Engineer: The target is a plastocyanin/azurin family copper-binding protein from Halobacteria: MAQETVKMEEYSFDPVRKTVSPDTAVVWKNVGSASHVVDSVQFHDVADQWQLRTQVLRSGDSAVYEFSEEGIYEYYCGLQGEDMCGVVLVGDVSLSKRLPCE

The starting minibinder is: RHMYKTIKDEEGNIIEIELVERDGKVNKMVIRIKKDKEYDEDDVKKIVELFKKYKEEFLKELGLQ

This is the structural model for those sequences.
Amino acid sequence: MAQETVKMEEYSFDPVRKTVSPDTAVVWKNVGSASHVVDSVQFHDVADQWQLRTQVLRSGDSAVYEFSEEGIYEYYCGLQGEDMCGVVLVGDVSLSKRLPCE
Amino acid sequence: RHMYKTIKDEEGNIIEIELVERDGKVNKMVIRIKKDKEYDEDDVKKIVELFKKYKEEFLKELGLQ
């Protein structure tokens, strides 16, 4: 199983866009001091519906999600709002439209 | 369904683990590790290895393997 990381900084996911292969574990790691969550969302019709709502992730906490199917999986931090958002691009897919946080 | 574990590593870090099963799959794990700042790639590798280990254990307990 492949593994990749998205950092949660004070008010951003880094990187905002993360491309991975199917069967990849993505780790969200809170490296800032503020608390965050990872909430699934569908900002664009071309993106996939999915279900993720983490508990509150305090400084140093991590959440892991394994992506098994190709697709476009958008999310945001529900504590900060849509100005803190990201997307996991699984497989040979792309999102040509802007995210709210771009 | 949920699985909760608390373990202590050799450095004395307390690791709190929550796994969530949905539709016969375990896709989500939350790990809390109390540690000095700046986790590196070795920490991420450790997190994923813990995920694999406890995912396998959880699926076995649920009779899904």

Analyst: All structures and outcomes here are model predictions, so experiments might show different binding effects.

Engineer: The first trial is V30H/K52W, in the binder's third strand and its helix. The start has no reliable placement on the target, so neither old residue has known contacts. Any binding penalty?

Analyst: Yes, a predicted penalty. The variant has no reliable placement either, so contacts can't explain it. The start remains the incumbent.

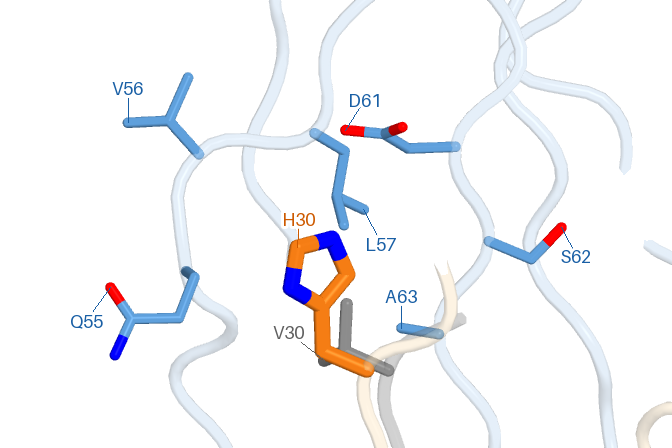
V30H near target Q55, L57 and S62, with old side chains gray, new ones orange and target residues blue throughout the close-ups. These views use one predicted model apiece and draw its polar contacts as dashes; only those that persist from model to model count as bonds in the text.

Engineer: Say we engineered E18Y/V48Y into the second strand and helix, again with no known contacts. Gain, loss, or no real change?

Analyst: A predicted loss. These tyrosines leave the docking uncertain, with no structural reason to offer. Both are dropped.

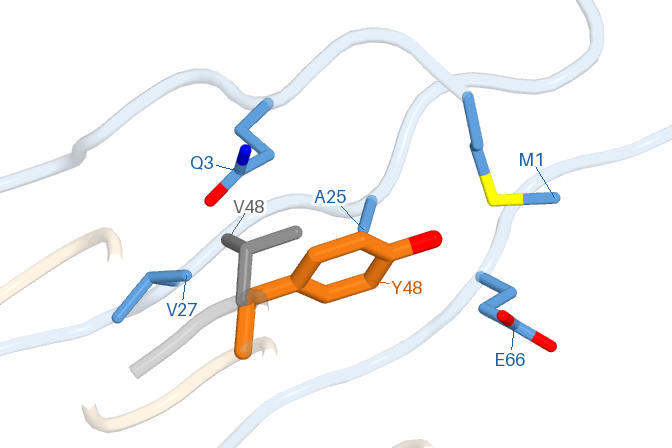
V48Y near target M1, Q3 and V27.

Engineer: V30T/F51H makes a strand position and a helix position more polar. Is binding better, or not?

Analyst: Not. It's computed to be worse, still with no dependable complex to interpret. We keep the start.

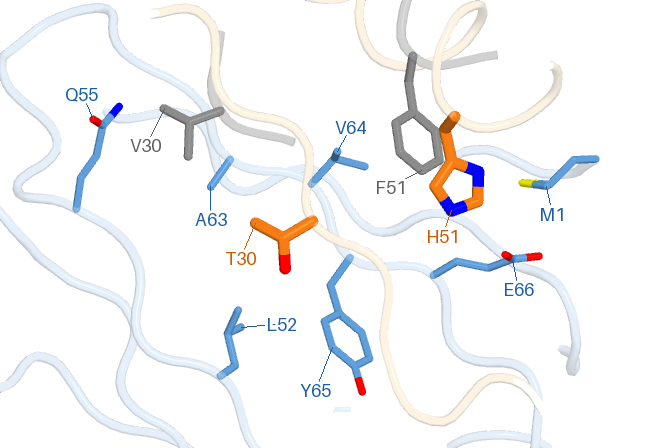
F51H and V30T with target M1, Q55, V64 and E66.

Engineer: V44S/F51Y adds hydroxyls at two helix positions, neither with known partners. Would that variant lose grip?

Analyst: No, its predicted grip tightens, and a credible complex appears. Binder S44 hydrogen-bonds to target T5, while binder Y51 rests against target M1 and E66 and hydrogen-bonds to E66. Tyrosine may suit this spot by combining phenylalanine's broad ring with a donor for the carboxylate, though the edits aren't separated. This becomes the incumbent.

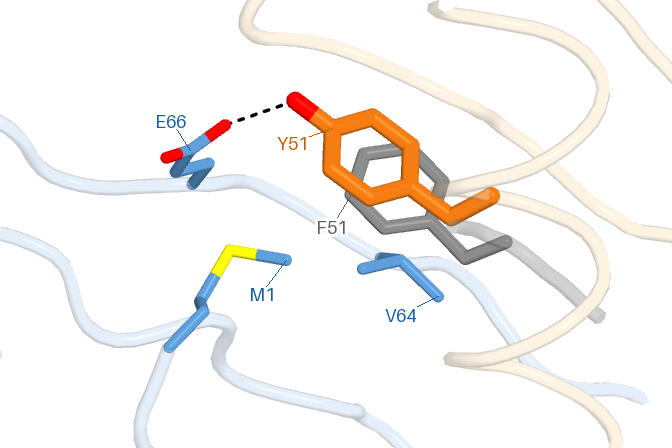
F51Y with target M1, V64 and E66.

Engineer: Binder K28, in the third strand, lies against target L52. Will the target be bound less tightly after K28Q?

Analyst: No, much more tightly in the model. Glutamine still meets L52, and binder V30 and I31 now settle against target L57 and S62. The local contact explains little, but removing a positive charge near target R53 may help the strand seat itself. K28Q is carried forward.

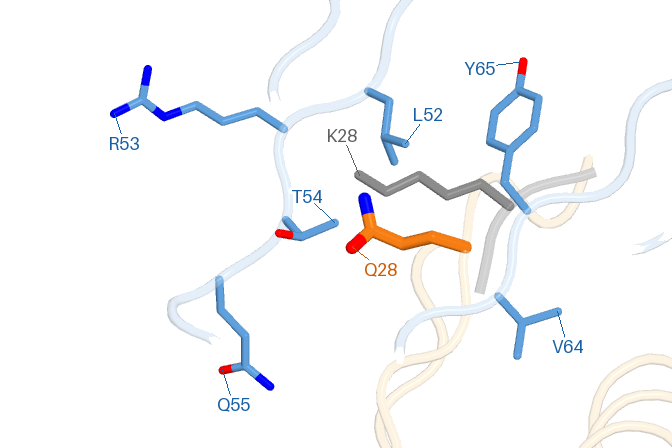
K28Q with target L52, R53 and T54.

Engineer: Binder N27, in that strand, hydrogen-bonds to target Q51's backbone, while loop residue E41 has no lasting contact. Any penalty from N27H/E41V?

Analyst: Yes, a modelled penalty. Histidine keeps that bond and reaches target Y65, and valine stays clear. Contacts form elsewhere, but binder M29 and I31 lose their packing on target V64 and S62, and binder E18 its bond to target Q55. The bulkier ring may unsettle the strand, though E41V could contribute. The incumbent stays.

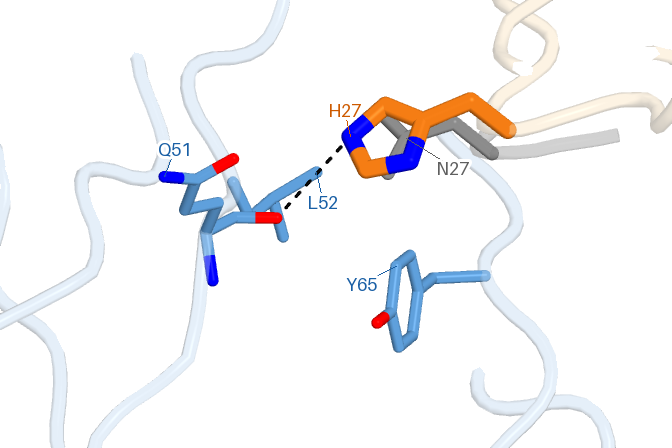
N27H with target Q51, L52 and Y65.

Engineer: Binder D40 is a loop residue with no regular partner. Y51 touches target M1, V64 and E66, and hydrogen-bonds to E66. Say we engineered D40E/Y51L. Gain, loss, or no real change?

Analyst: A large predicted loss. The new glutamate finds no partner, and leucine only grazes target V64 and E66. Losing tyrosine's reach and hydroxyl is the likelier cause. We keep neither edit.

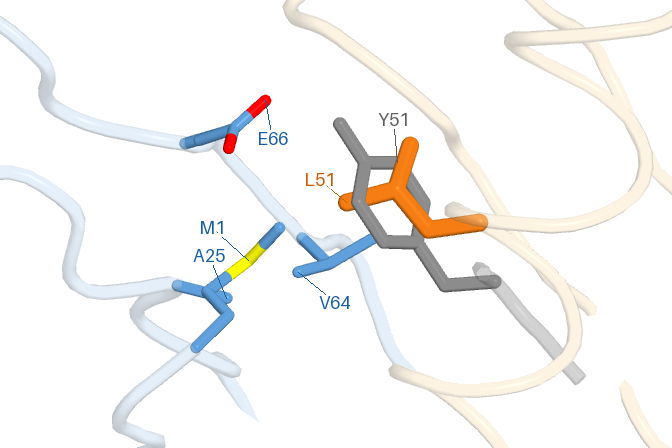
Y51L with target M1, V64 and E66.

Engineer: Q65, at the binder's C-terminus, makes no sustained contact. Is binding better after Q65R, or not?

Analyst: Not better; essentially unchanged in the prediction. Arginine also stays off the target, so its charge probably has nothing to act on. The incumbent holds.

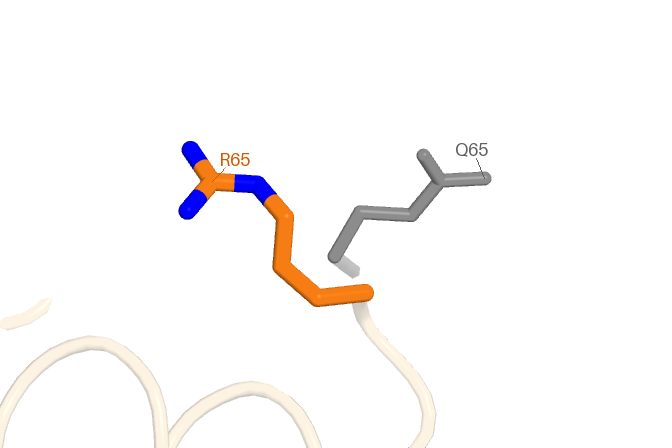
Q65R, with no target residue close enough to draw.

Engineer: Binder D43, just before the helix, forms a salt bridge with target K29, and S44 now only brushes target Q3 and T5. Would the D43Q/S44A variant lose grip?

Analyst: Yes, its grip is expected to loosen. Glutamine hydrogen-bonds to target K29, and alanine skims target Q3, T5 and V27. Trading a charge pair for a neutral bond may be the cost, despite new contacts from binder R32 and Y39, but the lost serine could matter too. Both edits are dropped.

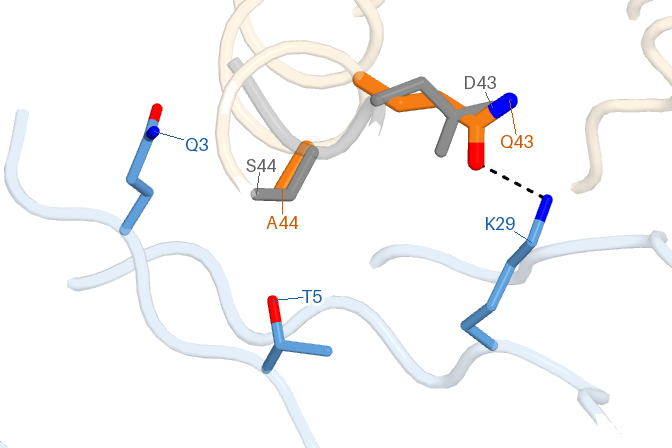
S44A and D43Q with target Q3, T5 and K29.

Engineer: Binder M29, in the third strand, pairs backbone to backbone with target V64 and packs against it. D40 remains free. Will the target be bound less tightly after M29H/D40V?

Analyst: Yes, far less tightly, by prediction. Histidine loses the pairing and makes only glancing contact with target S62, A63 and V64, while binder I31 loses its packing on S62. Since the new valine has no steady contact, I suspect the polar ring fits poorly where flexible, nonpolar methionine sat. The incumbent stays.

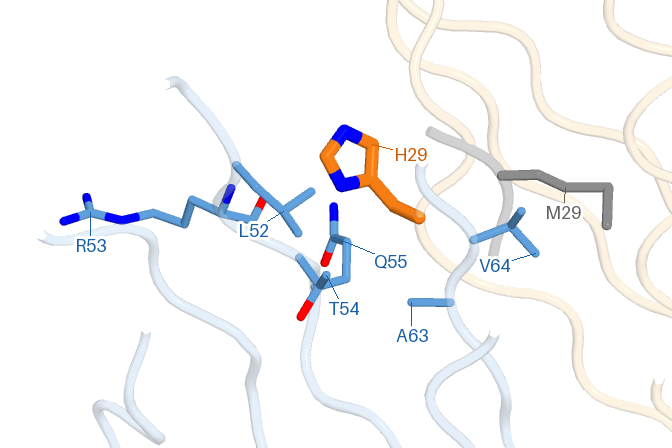
M29H with target Q55, A63 and V64.

Engineer: Binder R22, in the second strand, touches and hydrogen-bonds to target Q51. Y51 still engages target M1, V64 and E66. Any penalty from R22F/Y51L?

Analyst: Yes, a heavy predicted penalty. Phenylalanine touches target Q51 and leucine touches target V64 and E66, but neither side chain can hydrogen-bond. The binder shifts, and its D43 loses the salt bridge to target K29. Those polar links may hold the orientation, though the blame can't be divided. Neither edit is kept.

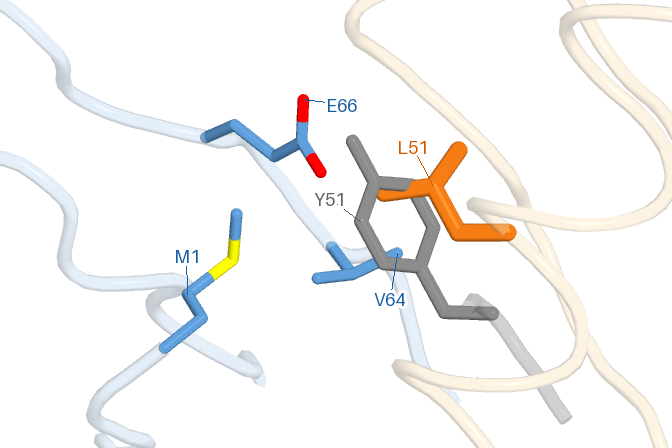
Y51L with target M1, V64 and E66.

Engineer: Say we engineered D40M/S44Q, replacing the unpartnered loop aspartate and the serine that skims target Q3 and T5. Gain, loss, or no real change?

Analyst: No real change is predicted. Methionine reaches target V31, and glutamine hydrogen-bonds to target T5 and Q3's backbone. Other contacts form too, but binder M29, I31 and R32 lose packing on target V64, S62 and R58. The gains and losses may cancel, and the incumbent stands.

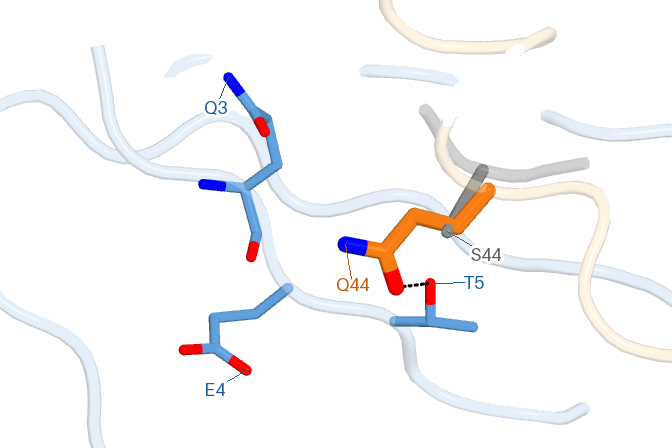
S44Q with target Q3, E4 and T5.

Engineer: On neighboring binder strands, E18 hydrogen-bonds to target Q55 and Q28 leans on target L52. Is binding better after E18L/Q28Y, or not?

Analyst: Better, yes, in the model. Leucine packs against target Q55, while tyrosine spans target L52 and T54 and hydrogen-bonds to Q55's backbone. Together they probably cover this loop more fully, with position 28 still uncharged, though neither earns the credit alone. This is the new incumbent.

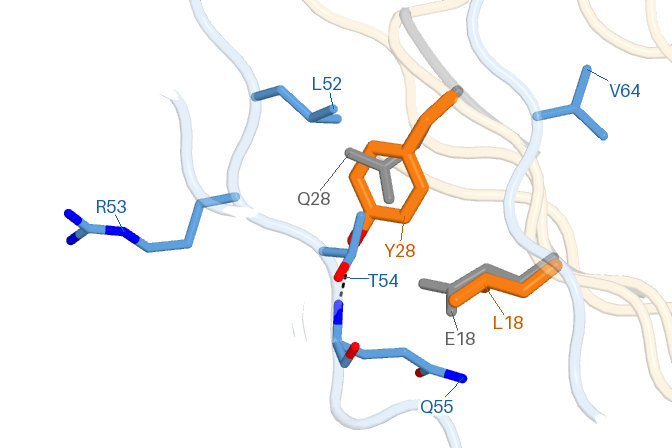
Q28Y and E18L with target L52, T54 and Q55.

Engineer: Binder N27 still bonds to target Q51's backbone, and Y51 keeps its contacts with target M1, V64 and E66. Would N27L/Y51V lose grip?

Analyst: Yes, its predicted grip loosens sharply. Leucine can't make asparagine's bond, and short valine reaches only target V64. Binder R22 and K52 also come away from target Q51 and M1. Either lost hydrogen bond could matter, as could the missing ring. We keep the incumbent.

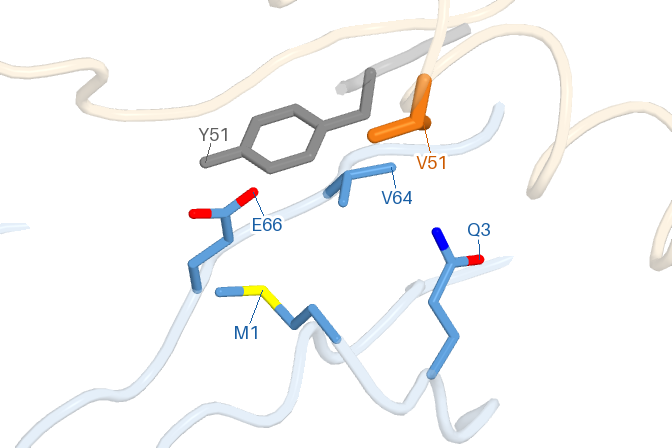
Y51V with target M1, V64 and E66.

Engineer: Binder M29 remains paired with and packed against target V64. Will the target be bound less tightly after M29R alone?

Analyst: Yes, much less tightly, the model predicts. Arginine contacts target Q55 instead, the pairing with V64 disappears, and binder N27 and Y28 lose their bonds to the target's backbone. As with histidine, a polar group seems ill suited to this nonpolar spot. Methionine stays.

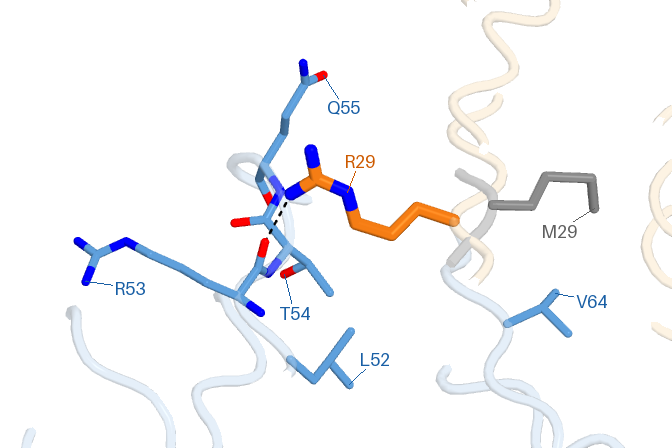
M29R with target L52, Q55 and V64.

Engineer: Binder R32, further along that strand, packs against target D61 and forms a salt bridge with it, but also sits near the positive target R58. Any penalty from R32Y?

Analyst: Yes, a large computed penalty. Tyrosine lies against target T54, Q55 and L57 and bonds to Q55's backbone. The binder moves, and its L18, N27 and Y28 lose contacts with the target's Q51–Q55 stretch. The salt bridge probably helps hold the strand in place, outweighing any repulsion from R58. The edit is dropped.

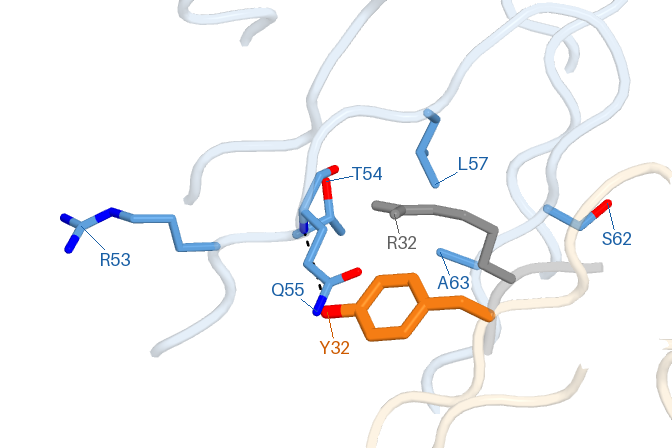
R32Y, with the old binder overlaid on the new pose, near target T54, Q55 and L57.

Engineer: Which design is best overall?

Analyst: The one carrying E18L/K28Y/V44S/F51Y, with a confidently modelled interface and far better predicted binding than the start: RHMYKTIKDEEGNIIEILLVERDGKVNYMVIRIKKDKEYDEDDSKKIVELYKKYKEEFLKELGLQ

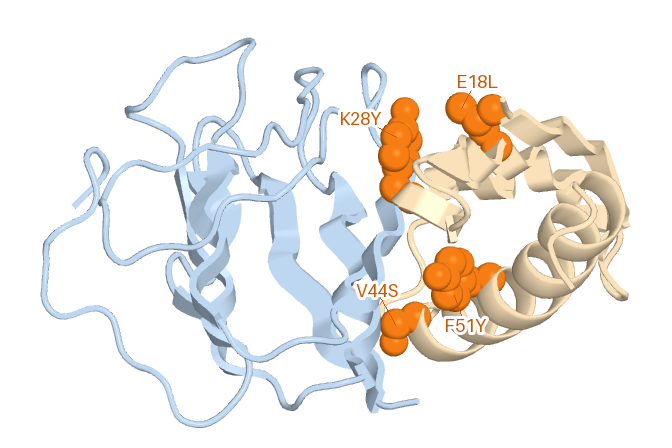
The whole final complex, with the target pale blue, the binder pale orange and side chains that differ from the start as orange spheres.

Engineer: So what does this target want from a binder?

Analyst: The predictions favor a strand that pairs with the target's own, through binder M29 and I31 opposite target V64 and S62. They favor nonpolar methionine at 29, V30 against target L57, and arginine at 32 for target D61. Along the target's Q51–Q55 loop, they prefer an uncharged residue at binder 28, best seen as tyrosine together with L18, while binder N27 and R22 meet target Q51.

On the helix side, they favor tyrosine at binder 51, covering target M1 and V64 and bonding to E66. Binder K55 pairs with that same glutamate, binder D43 pairs with target K29, and binder I47, V48 and K52 pack against target V27, Q3 and M1.

They argue against lysine at 28, histidine or arginine at 29, and tyrosine at 32. Leucine or valine at 51 also looks unfavorable, though each came with another edit. Extra contacts at the edge bring no predicted gain when the central strand loses its packing.